Designing a minibinder for pyrophosphatase PpaX

The target is the pyrophosphatase PpaX from Bacillus cereus: MKINTVLFDLDGTLINTNELIISSFLHTLHTYYPNQYKREDVLPFIGPSLHDTFSKIDESKVEELITSYRQFNHDHHDELVEEYETVYETVQELKKQGYKVGIVTTKARQTVEMGLKLSKLDEFFDVVVTIDDVEHVKPHPEPLQKALQLLDAKPEEALMVGDNHHDIVGGQNAGTKTAAVSWTLKGRAYLEAYKPDFMLDKMSDLLPILSDMNRS

The starting binder has 64 residues: MPFTREEIEELIRRLEGEAPARAIRLRGLFNLGWSDSMDALARAYDAGDEAEAERYERQWLESP

Folding the sequences together gives this model.
């Protein structure tokens, strides 16, 4: 069966938001708990919900901490978001070759739109499924199923690309092929343990992979 | 049917006594200029629609 659809996570896959997230945590924690947190202390906070993370730190200040995080994150978004090599050109080439492309993210729609505009990826994606669009988030299959429905695509004809185990497991639960990206902050071996169908060292690796799959 | 600035401020003041976390949240959304999300959440809070409130709270509480 030919692959005609590619779904992507956004953060850590299409756009590099690692430093933005780390800086947002450090700014907030340095403000409320001076001299208590350093960079290494916030790396485990990438992934869990803000509510869960801040509740464990200080349940009495959760909303204040989230507010500080979000204000800094918003104010420094364009400064701290970075590109990944070959992403723009690969997505552009996929569209040129007639692939359906979509985004499946746990990010809020407003910040998704900021990231896509900054990276100039906003013109390419036919479908964007955000946390606002679903009842259940990855690794539940619902977000991928919704993206596929809106794209008029079958899961067996789709590839899910991501940098977190939720992307790989979410793709497996939805019945797609899966590709993990080696530039994940969690490290290559972490993602390999979830047995993705492919591992990418750069986004442009997708092009020969898709060509090969569609040849047979 | 967006809330006016005065209507949002009034709702925030009412929430400060009943649900201070929700008041802080609406204030945060207002300050960020997330107008669509702010209006949807305010409407859910004003109507007592907890399912819709939970839907829009997730973007604030969970989204990175």
């Amino acid at each position: 069966m030919k692959i005609n659809t590619v779904l992507f996570d956004l953060d850590g896959t299409l756009i590099n938001t690692n430093e933005l997230i780390i800086s947002s945590f450090l700014h907030t924690l340095h403000t409320y708990y001076p001299n208590q947190y350093k960079r290494e202390d916030v790396l485990p906070f990438i992934g869990p919900s803000l509510h869960d993370t801040f509740s464990k730190i200080d349940e009495s200040k959760v909303e204040e901490l989230i507010t500080s995080y979000r204000q800094f994150n918003h104010d420094h978004h364009d400064e701290l978001v970075e590109e990944y090599e070959t992403v723009y050109e690969t997505v552009q080439e996929l569209k040129k070759q007639g692939y359906k492309v979509g985004i499946v993210t746990t990010k809020a729609r407003q910040t998704v739109e900021m990231g896509l505009k900054l990276s100039k990826l906003d013109e390419f994606f036919d479908v964007v499924v955000t946390i606002d669009d679903v009842e259940h988030v990855k690794p539940h299959p619902e977000p991928l199923q919704k993206a596929l429905q809106l794209l008029d695509a079958k899961p067996e004809e789709a590839l899910m690309v991501g940098d977190n185990h939720h992307d790989i497991v979410g793709g497996q639960n939805a019945g797609t092929k899966t590709a993990a990206v080696s530039w994940t902050l969690k490290g290559r071996a972490y993602l390999e343990a979830y047995k993705p169908d492919f591992m990418l060292d750069k986004m442009s690796d997708l092009l020969p992979i898709l060509s090969d799959m569609n040849r047979s | 049917m967006p809330f006016t600035r005065e209507e949002i401020e009034e709702l925030i003041r009412r929430l400060e006594g009943e649900a201070p976390a929700r008041a802080i949240r609406l204030r945060g959304l207002f300050n960020l200029g997330w107008s669509d999300s702010m209006d949807a959440l305010a409407r859910a809070y004003d109507a007592g629609d907890e399912a819709e409130a939970e839907r829009y709270e997730r973007q604030w509480l969970e989204s990175p």

The site includes a target helix bearing Glu63, Thr67 and Arg70, and stretches around Leu50, Lys107 and Ile131. All effects on binding described here come from calculations on modelled structures, not from experiments. Each candidate makes replacements in the incumbent, the best binder so far.

1. Q: Binder Ala21 rests against target Glu63, while Pro64 only grazes the target. What comes of alanine 21 to aspartate with proline 64 to isoleucine? A: Predicted affinity decreases sharply, and the starting design stays. No reliable complex emerges, so contacts cannot show which replacement is responsible.

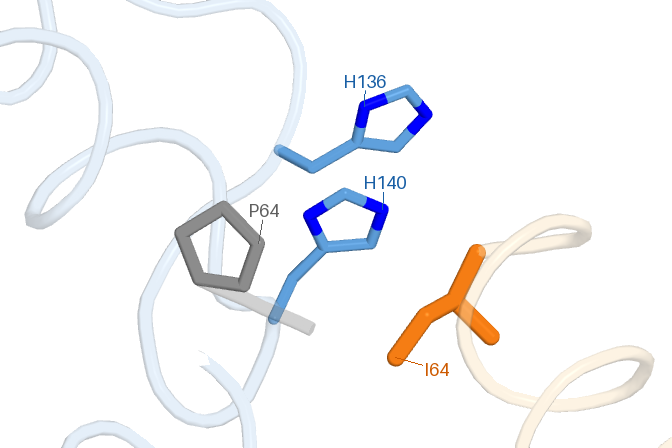
Proline 64 to isoleucine near target His136 and His140, with the old binder overlaid on the new pose (old side chain gray, new orange, target blue). Throughout, dashed lines are the polar contacts of just the one model drawn; only those that persist from model to model count as bonds in the text.

2. Q: What if alanine 21 to aspartate comes with glutamate 62 to phenylalanine, where the old residues touch target Glu63 and Ser49, respectively? A: Predicted affinity increases, and both replacements carry forward. Asp21 still meets Glu63. Phe62 contacts target Ser49, Thr106, Ile131 and Val137, and forms a backbone hydrogen bond with Leu50. Its ring plausibly suits this partly nonpolar patch better than a charge, though neither replacement is tested alone.

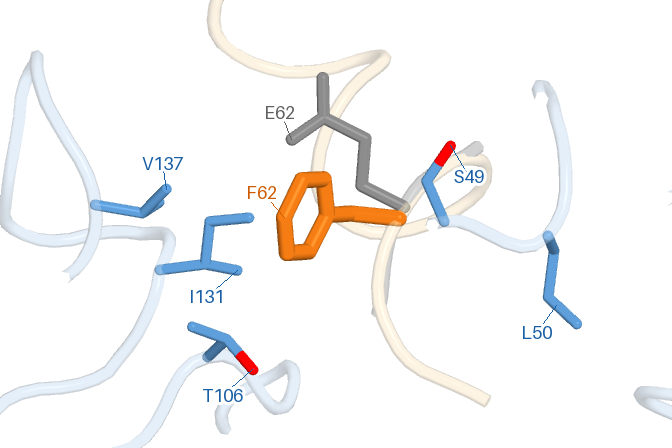
Glutamate 62 to phenylalanine, with target Ser49, Leu50, Thr106, Ile131 and Val137.

3. Q: Binder Trp60 hydrogen-bonds to target Glu63 and lies against Ile66, Thr67 and Arg70, while binder Ser63 meets target Arg70, Thr106 and Lys107. How do tryptophan 60 to threonine and serine 63 to methionine fare? A: The candidate scores far below the incumbent. The binder shifts, leaving Thr60 with only glancing contacts and Met63 against target Ser49, Thr106 and Ile131. Losing the broad indole ring may unseat it, although methionine could contribute.

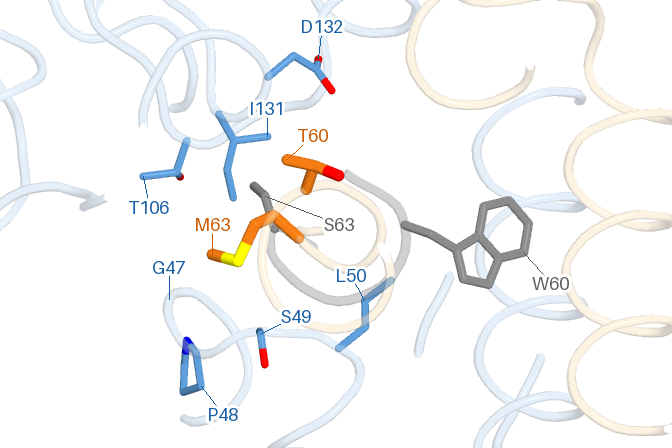
Tryptophan 60 to threonine and serine 63 to methionine, with target Ser49, Thr106, Ile131 and Asp132.

4. Q: What about glutamate 10 to alanine, serine 37 to valine and proline 64 to isoleucine? Glu10 has no lasting target contact, Ser37 hydrogen-bonds to target Gln110, and Pro64 now touches target Phe25 and Leu50. A: The set is predicted to weaken binding greatly. Ile64 reaches target Ile21, Gly47 and Leu50, but Val37 loses Gln110, and binder Phe62 loses Leu50, Thr106 and Val137. These losses may add up, with no single cause isolated.

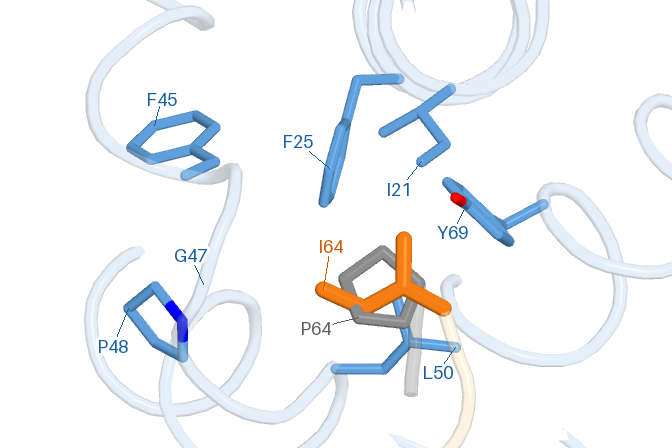
Proline 64 to isoleucine, with target Ile21, Phe25, Gly47 and Leu50.

5. Q: And if glutamate 10 to alanine and proline 64 to isoleucine instead accompany phenylalanine 30 to lysine, at another position off the interface? A: Predicted affinity is essentially unchanged, so the incumbent stays. Ile64 touches target Lys107 and bonds backbone to backbone with Thr106, while binder Leu61 and Phe62 lose their backbone bonds to target Leu50. Gains and losses may cancel.

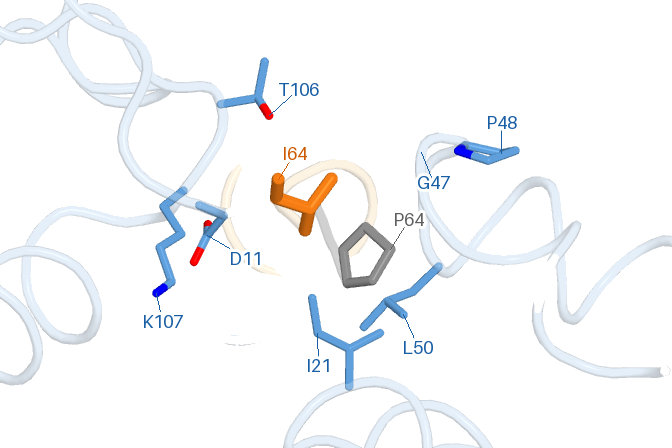
Proline 64 to isoleucine, with target Leu50, Thr106 and Lys107.

6. Q: Binder Gln59 hydrogen-bonds to target Arg70 and Asp132, Trp60 lies along the target helix, and Pro64 touches target Phe25 and Leu50. What follows from glutamine 59 to valine, tryptophan 60 to glutamine and proline 64 to leucine? A: Predicted affinity decreases steeply, and the binder cannot be placed with confidence. Removing tryptophan is again a suspect, though the other replacements cloud the inference.

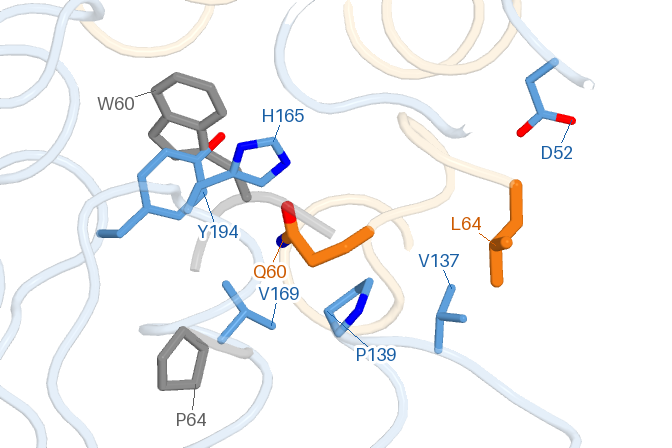
Tryptophan 60 to glutamine and proline 64 to leucine, old binder overlaid on the new pose, with target Asp52, Val137 and His165.

7. Q: Binder Asp36 brushes target Gln110, and Trp60 presses against target Arg70. How does aspartate 36 to serine with tryptophan 60 to arginine compare? A: It scores far below the incumbent and yields no dependable pose. A flexible, positive side chain is probably a poor substitute for a flat ring beside Arg70, although the serine's effect is not separated.

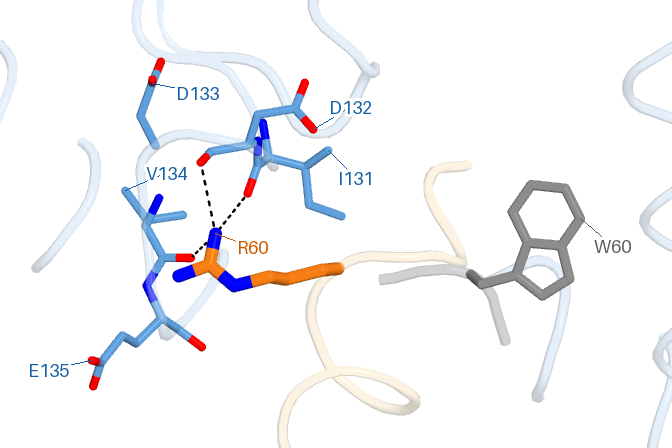
Tryptophan 60 to arginine, old binder overlaid on the new pose, with target Ile131 through Glu135.

8. Q: What do asparagine 31 to glutamine and serine 63 to glycine do? Asn31 skims target Gln71, while Ser63 touches target Thr106 and Lys107 and bonds through its backbone to Arg70. A: They are predicted to weaken binding. Both new residues make only faint contacts, and binder Pro64 leaves target Phe25 and Leu50 for Lys107. Glycine's flexibility may loosen the binder's tail.

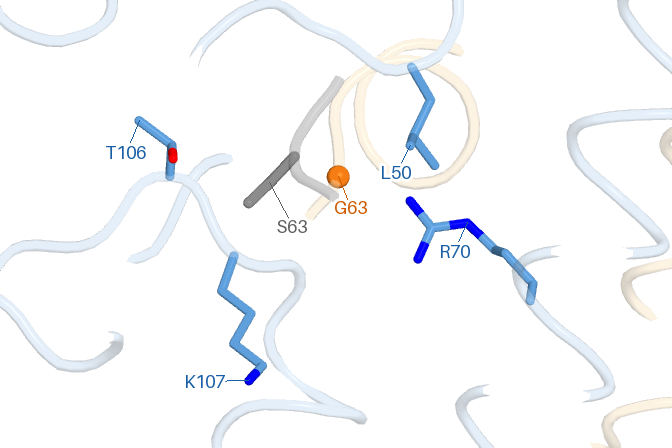
Serine 63 to glycine, with target Leu50, Arg70, Thr106 and Lys107.

9. Q: Target Glu63 forms a salt bridge with binder Arg25 and a hydrogen bond with binder Trp60. What happens with arginine 25 to histidine and tryptophan 60 to leucine? A: A large decrease in predicted affinity follows, with no trustworthy pose. Histidine is mostly neutral and leucine's side chain cannot hydrogen-bond, so both links are probably lost. Hydrophobicity alone may not suffice at position 60.

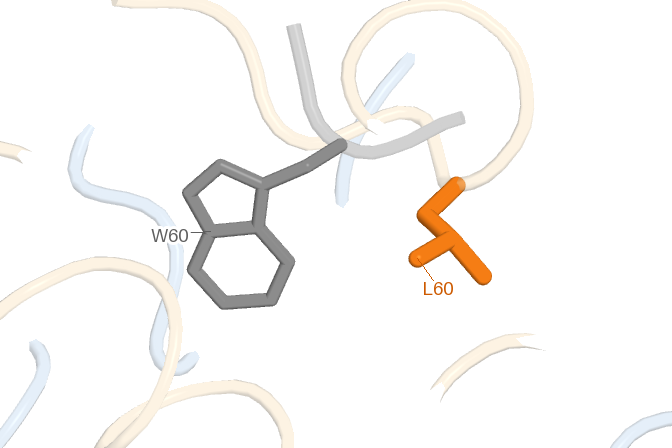
Tryptophan 60 to leucine, old binder overlaid on the new pose, with no target residue near enough to draw.

10. Q: Binder Asp21 touches target Glu63, and Pro64 rests on target Phe25 and Leu50. Where do aspartate 21 to alanine and proline 64 to isoleucine lead? A: The candidate scores below the incumbent. Ala21 keeps the Glu63 contact, Ile64 bonds to the backbone of target Thr106, and backbone bonds to Leu50 disappear. Candidate 5 tolerates a similar rearrangement, which suggests that aspartate helps here, though its contacts do not explain why.

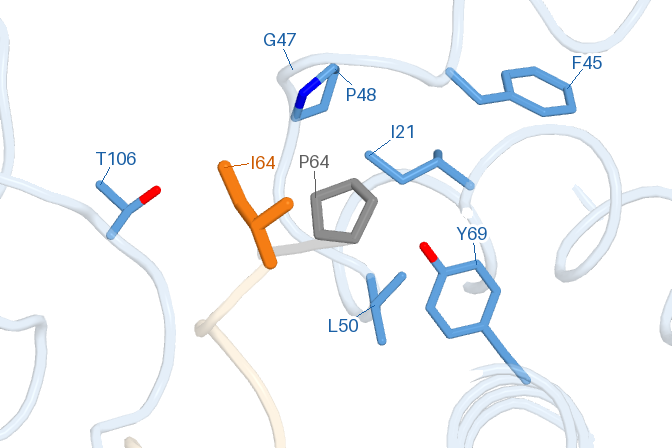
Proline 64 to isoleucine, with target Ile21, Leu50, Tyr69 and Thr106.

11. Q: Suppose the same proline 64 to isoleucine joins aspartate 39 to asparagine and aspartate 46 to glutamate, where neither aspartate has a regular target partner? A: Predicted affinity increases slightly, making this the incumbent. Ile64 meets target Lys107, binder Phe62 gains target His51, and binder Ser63 adds a hydrogen bond to target Arg70, while backbone bonds to Leu50 go. Asn39 and Glu46 remain off the interface, so any contribution from them is presumably indirect.

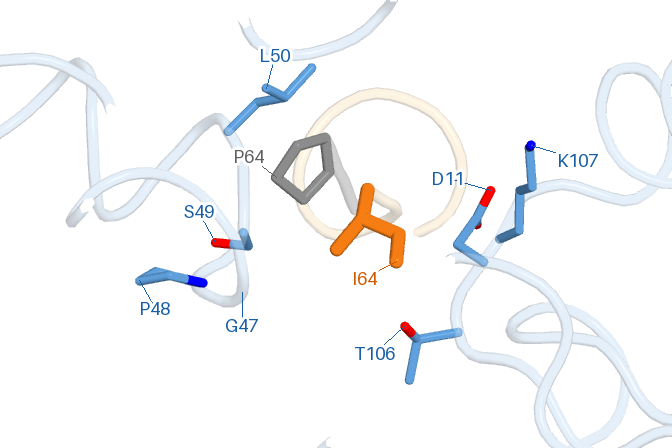
Proline 64 to isoleucine, with target Ser49, Leu50, Thr106 and Lys107.

12. Q: Binder Glu10 still lacks a target partner, and Ser37 still bonds to target Gln110. How do glutamate 10 to alanine and serine 37 to valine fare now? A: The candidate scores about level with the incumbent and is not kept. Val37 only grazes Gln110, while binder Trp34 gains target Arg70, perhaps compensating. All of candidate 4's replacements are present, so their cost apparently depends on the surrounding sequence.

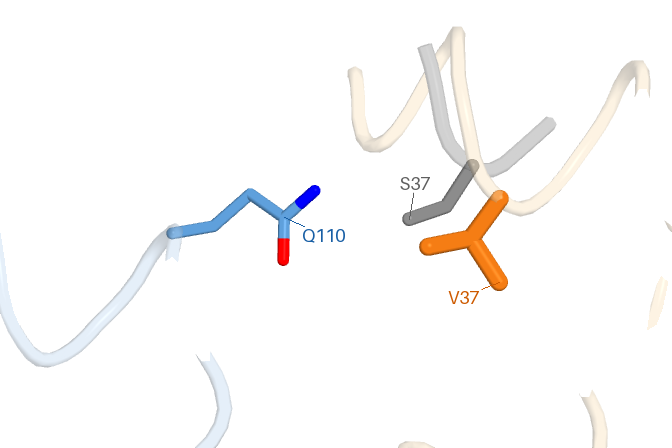
Serine 37 to valine, with target Gln110.

13. Q: What if serine 37 to valine, at that same Gln110 contact, is paired with arginine 5 to aspartate, which lies off the interface? A: The pair is predicted to strengthen binding slightly and is kept. Neither new residue holds a target contact. Binder Trp34 again gains target Arg70, and binder Gln59 loses its hydrogen bond to target Asp132. These changes do not clearly explain the gain.

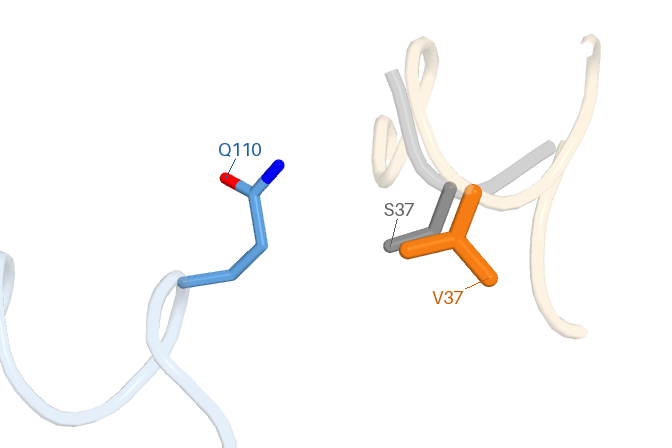
Serine 37 to valine, shown with target Gln110.

14. Q: Binder Ile24 touches target Glu63 and Glu64, Trp34 touches target Arg70, Ala108 and Gln110, and Phe62 touches target Ser49 and His51. What results from isoleucine 24 to arginine, tryptophan 34 to phenylalanine and phenylalanine 62 to glutamine? A: Predicted affinity decreases greatly, and the binder's placement becomes uncertain. Lost nonpolar packing is a likely cause, but the blame cannot be divided.

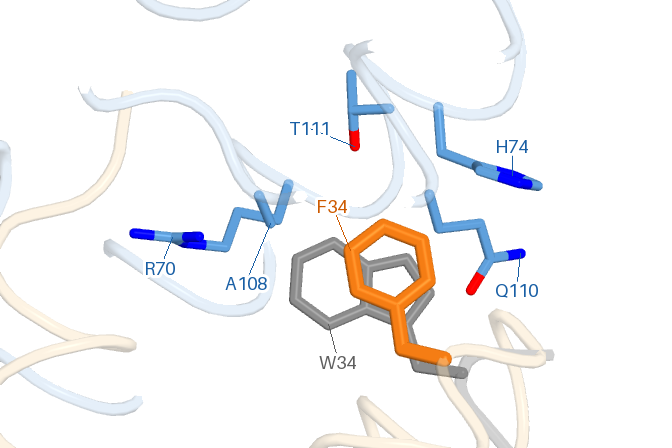
Tryptophan 34 to phenylalanine, with target Arg70, His74, Ala108, Gln110 and Thr111.

The best design is candidate 13, which scores far above the start: MPFTDEEIEELIRRLEGEAPDRAIRLRGLFNLGWSDVMNALARAYEAGDEAEAERYERQWLFSI

It carries the new residues Asp5, Asp21, Val37, Asn39, Glu46, Phe62 and Ile64, and its interface is confidently predicted.

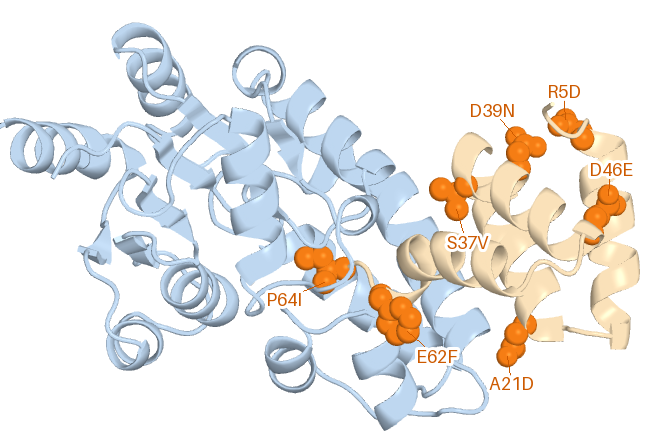
The final complex, with the target pale blue, the binder pale orange and side chains that differ from the start as orange spheres.

What does this target want from a binder? The predictions favor tryptophan at binder position 60, covering target Ile66, Thr67 and Arg70 while hydrogen-bonding to Glu63. Along the same target helix, the binder's Arg25 supplies a salt bridge, and its Ile24, Leu32 and Trp34 supply nonpolar bulk. Binder Arg58 donates hydrogen bonds to the target backbone at Ile131, Val134 and Glu135.

Near the binder's end, the favored arrangement has Leu61 and an aromatic Phe62 against target His51, and a small polar Ser63 bonding to target Arg70. Binder Ile64 fits beside target Thr106 and Lys107, though candidates carrying it have mixed outcomes, and aspartate seems preferable to alanine at position 21.

The predictions argue against replacing Trp60, putting glycine at binder position 63, or disturbing several packing residues at once. Because every candidate combines replacements, each of these preferences remains an inference.